Engineer: How can a small helical protein cover a broad, oily surface while also satisfying the polar and charged groups around it? That is the problem at this site on a DUF1997 domain-containing protein from Mesangiospermae.

The target sequence is MMKLQKLPLRPPIPPPTTTTIRRCEAVRAAAADEGGGSSSGTGTGSRRANLCAQRKERIKLPPDYHYGAATTTTSTSGSAFLFSDFLRHPSGVQALLNSRALQSFEPLDSNTYRCTLHRIQFLKIEVAPVMDLRVTPTTEDCTVEMLSCRFEGSEIVKQQNNLFSAFMRNHITWDTVGYEPCLDVDVSLKVTLEVYTKPFSLLPISAVEKPGNLLMQGLLDRLVPLLIEQLLRDYEAWVNEQLAESS

The starting 68-residue minibinder is MSLEEEIKKELEKLGDAFLGVALLVYSIYKAYNKANKKDTEEDKKKNEEFLRKMIEAMRELKEALEKL

Predicted starting complex, target first:
């Protein structure tokens, strides 16, 4: 007779909210102060690690590709190919999602996409992250939010889906009108972990949070510049494609 | 041993609580890095810096466990 160790079913950890994000930042500040008094805000035995990372980046933009007959002889481009137009174009959405990294993406609604990253194999397991990304472009900014993240792949990987929740917000602004056109990116990433399993449940929560924050900050420090530079290359490619089509 | 082989070995040793975040970070990194990397020396150096931070984080957790 086969002996099965059943894991108890646990409800999924809800994604962090704006209030959760503020609480995570307050906990970090309190730890830096060496915590004035132990605040026992909950006390209900739930063991959760709250991880966070942030990165801001400013990148020089090329000048706008918009012109009529500006002077007598040189420019013949009659239309503007604004960065804001790109981000609202289907090519811009694909660039914001970085579709080259995706095995697939599918619309869930008018501005939300279920994105499956390319599957990787390491150890004896296969992993594919699946992210629900909401893209909200306006004429003056664009927000990309990861509303949820879960794993597909091997059973051991899927079991992790009950133990964490992740939220990311990327706020993109630009100034293409001044003499120093620039793009500003502000990325925050929040992850909540359930810490049930010995020996990890015996650690102070900060002993999980510190290395977790290091991992998440490392991820942002590597990917944010890489992906923003690629976004700008995709914008320039789109402009060149538009110019070729209009000639 | 390559840095990626070292990461894989450290991941095998992780418990459920930290495995999820390590998998999240590594799997997202691999997919985006593979798709967007430029194979320059600067890019390779930045990849090494990330992988070393990942190893450092896992070692810090292991050291905390050894003090129990």
């Amino acid at each position: 007779m086969m002996k099965l160790q059943k894991l108890p079913l646990r409800p999924p950890i809800p994604p962090p909210t704006t209030t959760t994000i503020r609480r995570c930042e307050a906990v970090r500040a309190a730890a830096a102060d060496e915590g004035g008094g132990s605040s026992s805000g909950t006390g209900t035995g739930s063991r959760r690690a709250n991880l966070c990372a942030q990165r801001k980046e400013r990148i020089k933009l090329p000048p706008d590709y918009h012109y009529g007959a500006a002077t007598t002889t040189t420019s013949t481009s009659g239309s503007a190919f604004l960065f804001s137009d790109f981000l609202r174009h289907p090519s811009g959405v694909q660039a914001l999602l970085n579709s080259r990294a995706l095995q697939s993406f599918e619309p869930l609604d008018s501005n939300t996409y279920r994105c499956t990253l390319h599957r990787i194999q390491f150890l004896k397991i296969e992993v594919a992250p699946v992210m629900d990304l909401r893209v909200t472009p306006t004429t003056e900014d664009c927000t990309v939010e990861m509303l949820s993240c879960r794993f597909e792949g091997s059973e051991i990987v899927k079991q992790q889906n009950n133990l964490f929740s992740a939220f990311m917000r990327n706020h993109i602004t630009w100034d293409t009108v001044g003499y120093e056109p620039c793009l500003d990116v502000d990325v925050s990433l929040k992850v909540t972990l359930e810490v049930y399993t010995k020996p990890f449940s015996l650690l102070p929560i900060s002993a999980v949070e510190k290395p977790g924050n290091l991992l998440m900050q490392g991820l942002l420090d590597r990917l944010v510049p890489l992906l923003i530079e690629q976004l700008l290359r995709d914008y320039e490619a789109w402009v060149n494609e538009q110019l070729a089509e209009s000639s | 041993m390559s840095l990626e082989e070292e990461i894989k070995k450290e991941l095998e040793k992780l418990g459920d609580a930290f495995l999820g975040v390590a998998l999240l970070v590594y799997s997202i990194y691999k997919a985006y890095n593979k798709a967007n990397k430029k194979d320059t020396e600067e890019d390779k150096k930045k990849n090494e810096e990330f992988l070393r931070k990942m190893i450092e984080a896992m070692r810090e957790l292991k050291e905390a466990l050894e003090k129990l």

Analyst: Every structure and outcome here is a computed prediction, with no assay behind it. The binder has three helices. The first leans against target F122 and L123. The second lies between hydrophobic target strands and helices, and the third follows the target from R222 toward F200.

Engineer: Taking the start as the working design, what do binder edits V21Y, Y32W, F50Y and L68A do?

Analyst: That variant is predicted to bind more weakly. Y21 adds hydrogen bonds to the target backbone, but W32 loses tyrosine's contacts with target N98 and M131, and A68 only grazes target L202 and L203. Y50 keeps the same neighbors. The losses may outweigh the new bonds.

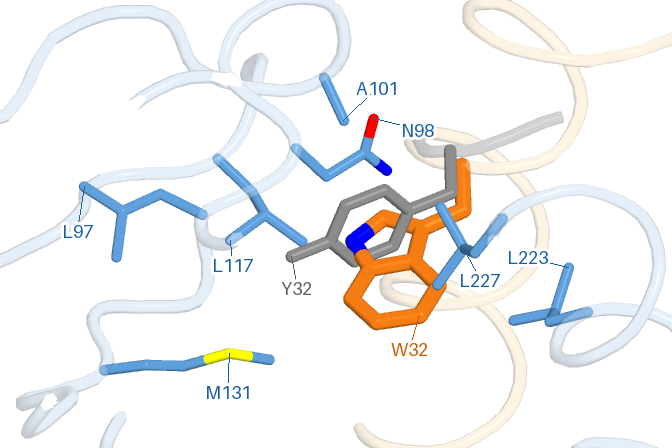
Y32W is shown near target N98, A101 and M131, with the old side chain gray, the new one orange and target residues blue. Throughout, dashed lines are the polar contacts of just the one model drawn; the text goes by what most predictions agree on, which may be fewer bonds.

Engineer: What about D16R, L24F, V25F and M54W?

Analyst: Predicted binding is about the same, so the working design stays. F24 adds target P129 and C149, F25 reaches target L189 and V191, and W54 meets target F122. However, binder K8 and L11 lose F122, and R16 hardly engages. The extra bulk seems to trade some contacts for others.

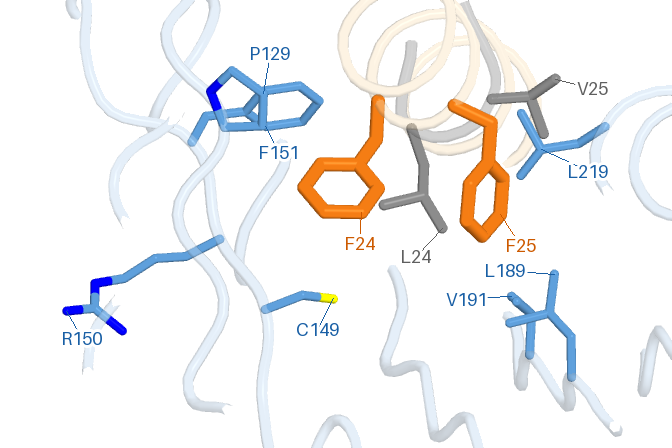
L24F and V25F are shown with target C149, F151, L189 and V191.

Engineer: And A17G with I28Q?

Analyst: This pair is predicted to bind better and becomes the working design. Position 17 exchanges a contact with target V195 for a backbone hydrogen bond to target Q160. Q28 keeps target L117 and L219 but leaves P129. Removing a methyl group may let the second helix settle differently, though neither edit is isolated.

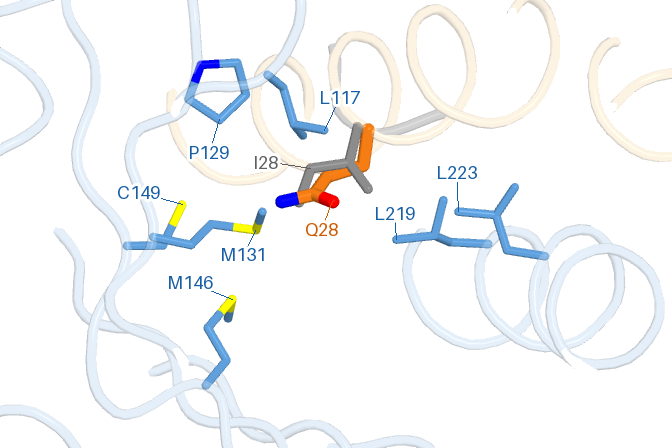
I28Q is shown with target L117, P129 and L219.

Engineer: How do V21A and N36Y compare with that?

Analyst: They leave predicted binding essentially unchanged and are not kept. Y36 retains the hydrogen bond to target N98 and extends to L227 and Q230, while the smaller A21 loses target L51 and M216. Gain and loss may cancel.

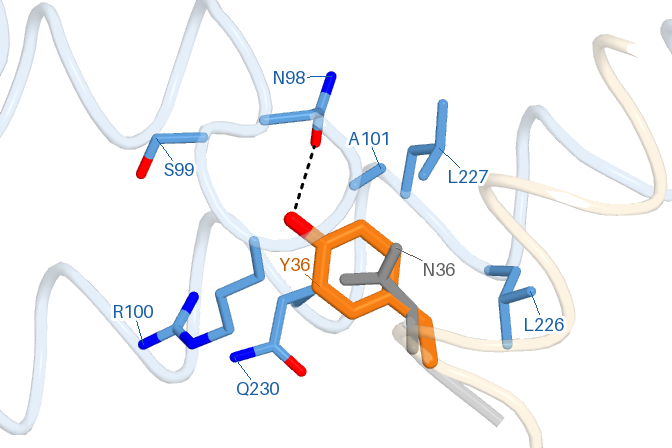
N36Y is shown with target N98, R100, L227 and Q230.

Engineer: What happens with L19V and Y32F?

Analyst: The combination is computed to be unfavorable. V19 no longer reaches target I156. Without its hydroxyl, the ring at 32 leaves target N98, A101 and L117 and touches only the leucines at 223, 226 and 227. Tyrosine may suit this partly polar spot, although L19V could share the cost.

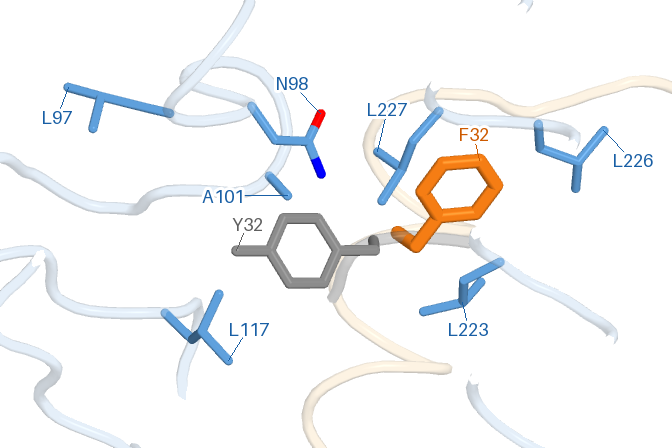
Y32F is shown with target N98, A101, L117 and L227.

Engineer: Suppose L24F comes with K53L?

Analyst: No real change in binding is predicted, and both are dropped. Binder L24 touches target F151, whereas F24 also reaches M146, C149, F164 and L189. L53 gives up a salt bridge with target D221 to rest against L214 and G218, which might offset the fuller pocket.

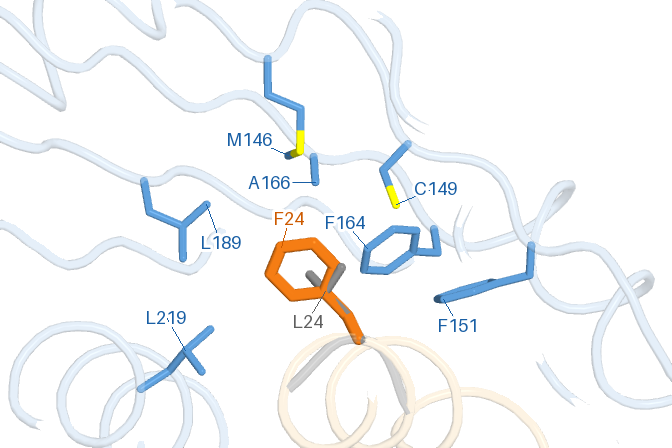
L24F is shown with target M146, C149, F151 and F164.

Engineer: What of L14M, L24D, K53Y and M54S?

Analyst: The variant is predicted to bind far worse. No reliable bound arrangement emerges, so its contacts are unknown. In the working design, L24 and M54 touch target F151 and L215. Burying aspartate's charge in the hydrophobic pocket at 24 is a plausible cause, but remains an inference.

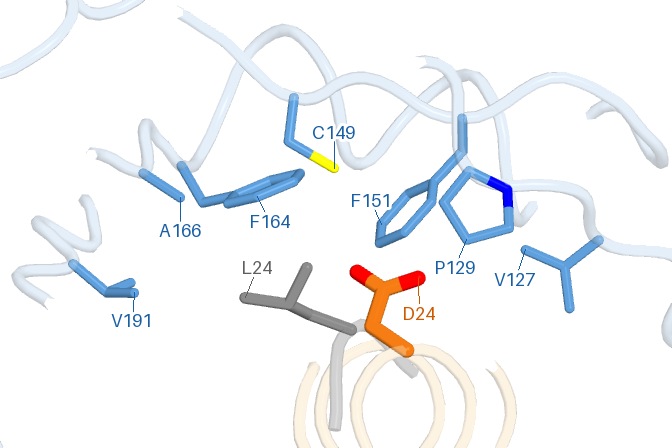
L24D is shown near target F151 and F164, with the variant overlaid on the working design's pose.

Engineer: How does the design take L23H and Y32H?

Analyst: Together they are computed to be unfavorable. H23 keeps target F151 and swaps V157 for F122 and V127. H32 retains tyrosine's neighbors and adds a hydrogen bond to target N98. Those contacts do not explain the decline, though taking polar histidines out of water may be costly.

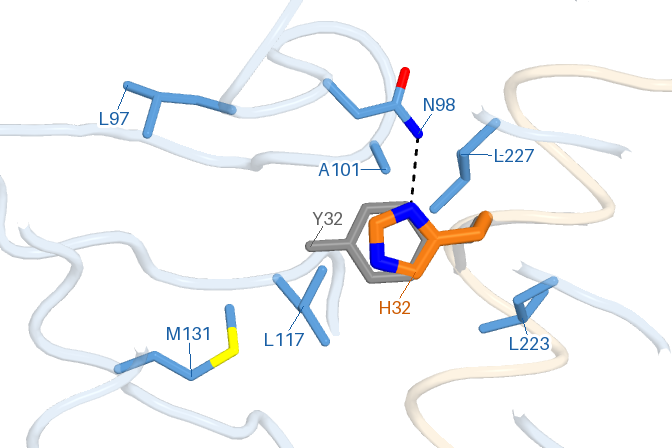
Y32H is shown with target N98, L117 and L223.

Engineer: And in the third helix, A64F with L65M?

Analyst: That design is predicted to bind much more weakly. F64 presses against target A207, which alanine only brushes, and M65 keeps leucine's partners, target P199, F200 and L203. Binder contacts with target I125, I156 and L51 vanish elsewhere. The binder may shift, but the local contacts leave so large a drop unexplained.

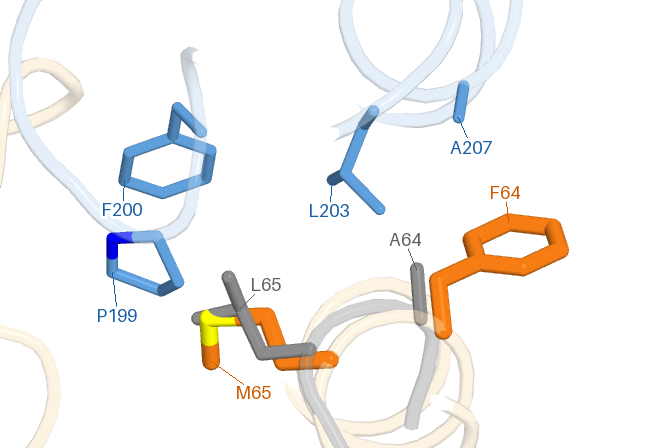
A64F and L65M are shown with target P199, F200, L203 and A207.

Engineer: What do V25I and A35Q give?

Analyst: They are computed to be strongly unfavorable. I25 touches the same target L215, M216 and L219 as valine, and Q35 adds a hydrogen bond to target N98, while binder F18 loses target P211. Both side chains grow, so crowding is conceivable, yet the larger F25 is tolerated in an earlier combination. The cause is unclear.

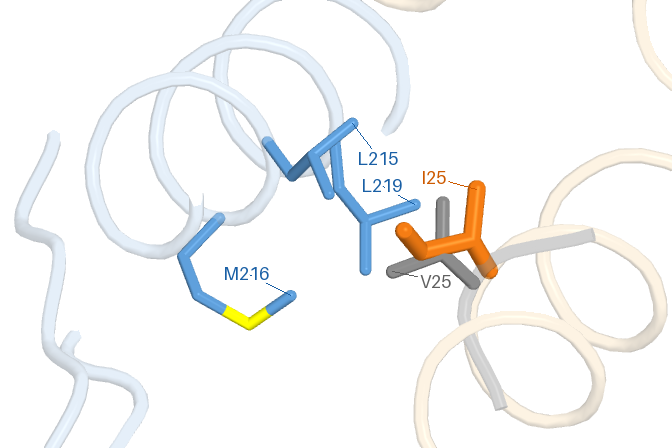
V25I is shown with target L215, M216 and L219.

Engineer: Consider G17A, N36D, F50M and L65Q.

Analyst: This set is predicted to bind far worse. A17 touches target F200 but lacks glycine's hydrogen bond to Q160. D36 loses the bond to target N98 and finds no lasting partner. M50 leaves target G218 and L219, and polar Q65 leaves target F200 and L203. Several anchors loosen together, so none can be singled out.

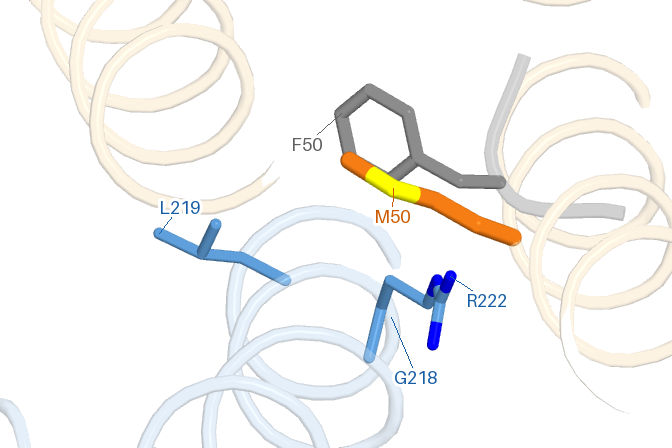
F50M is shown with target G218, L219 and R222.

Engineer: What about F18I, L23P, L24Y and L61F?

Analyst: Here the binder is predicted to bind much more weakly. Y24 and F61 gain neighbors, but I18 loses target P211 and G212 and scarcely reaches L215. P23 exchanges target F151 and V157 for F122. Proline lacks the amide hydrogen that a helix needs beyond its first turn, so it may distort the second helix.

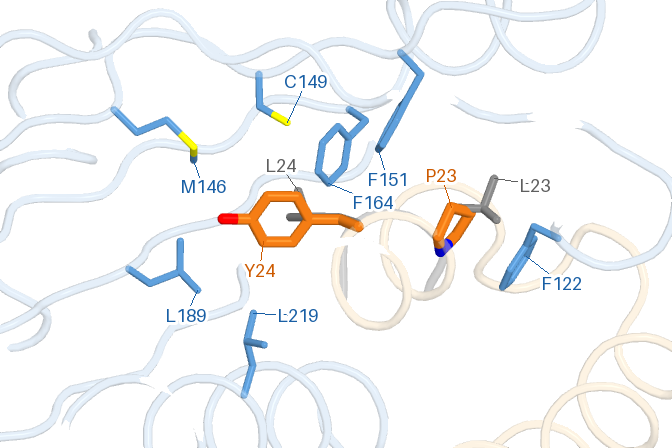
L23P and L24Y are shown with target F122, C149, F151 and F164.

Engineer: And E12K, L24F, Q28S and L61I?

Analyst: Predicted binding holds roughly level, and the working design stands. F24 again spreads through the pocket around target F151, and I61 keeps target F200 and P211. K12 loses target I125 and the shorter S28 loses target L117, perhaps balancing the ring's gains.

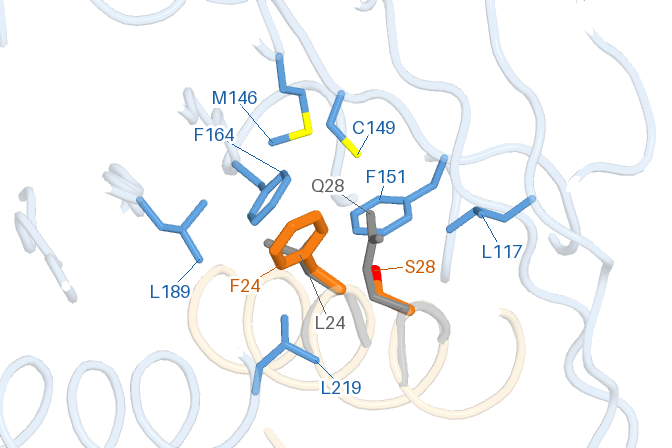
L24F and Q28S are shown with target L117, F151, F164 and L219.

Engineer: How do L23V and L24M fare?

Analyst: They make little predicted difference and are not carried forward. V23 keeps target F151 and V157 and adds V127, while M24 extends beyond F151 to C149 and F164. Both positions seem to accept other hydrophobic shapes, without added contact guaranteeing a benefit.

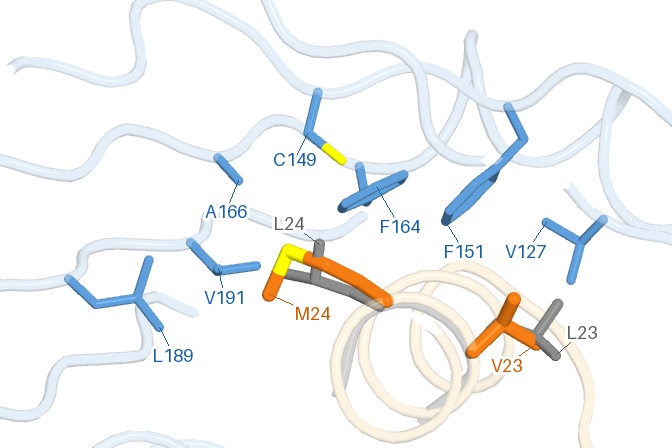
L23V and L24M are shown with target V127, C149, F151 and F164.

Engineer: What comes of K8E, G20P, L24F and N33T?

Analyst: This variant is predicted to bind more tightly and becomes the working design. E8 adds a hydrogen bond to the backbone of target L123. P20 replaces glycine's hydrogen bond to target Q160 with side-chain contacts to Q160, L163, F164 and L193. F24 extends from target F151 as far as A166 and V191. T33 still touches target R222, without asparagine's hydrogen bond.

Proline may fit at 20 because it is nearer the start of the helix than 23. Since other F24 variants show no net gain, the credit belongs to the combination.

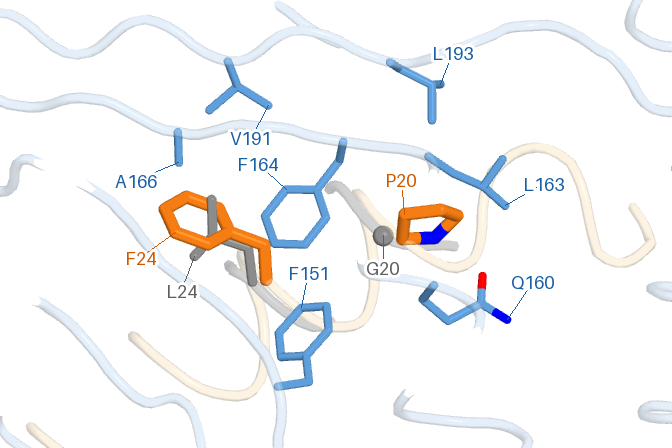
G20P and L24F are shown with target F151, Q160, L163, F164 and L193.

Engineer: From there, what do G17S, L23A, K30R and K53E do?

Analyst: The result is predicted to bind worse. S17 gains a hydrogen bond to target T197, E53 forms a salt bridge with target R222, and R30 stays on target I120. But A23 loses target F122 and Q160 while gaining V127, and binder P20 loses target L163. Thinner packing may outweigh the polar gains.

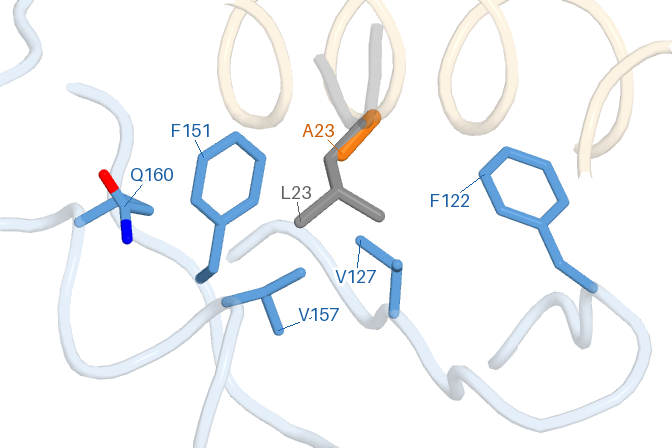
L23A is shown with target F122, V127, F151 and Q160.

Engineer: Which design is best overall?

Analyst: The one carrying K8E, A17G, G20P, L24F, I28Q and N33T. It is predicted to bind better than the start, with a confidently modelled interface.

Its sequence is MSLEEEIEKELEKLGDGFLPVALFVYSQYKAYTKANKKDTEEDKKKNEEFLRKMIEAMRELKEALEKL

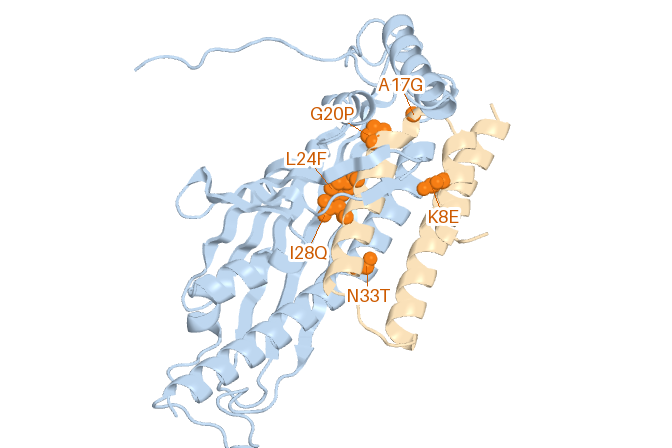
The final complex shows the target in pale blue, the binder in pale orange and side chains changed from the start as orange spheres.

Engineer: So what does this target want from a binder?

Analyst: The predictions favor a hydrophobic second helix, with glycine at 17 and P20, L23 and F24 around target F151 and F164. They favor Y32 where target leucines meet N98, though every replacement there comes with other edits. Binder F18, F50, L61 and L65 supply nonpolar cover for the target helices from F200 to L219. Polar groups belong at the margins, with binder E8 at the backbone of target L123, N36 at target N98, and D43 and N47 at target R222.

On the evidence of combined edits, the predictions argue against charge at 24, proline at 23, stripping back the hydrophobic anchors, and the pairs A64F with L65M and V25I with A35Q. An extra hydrogen bond or a larger side chain is not enough to ensure tighter predicted binding.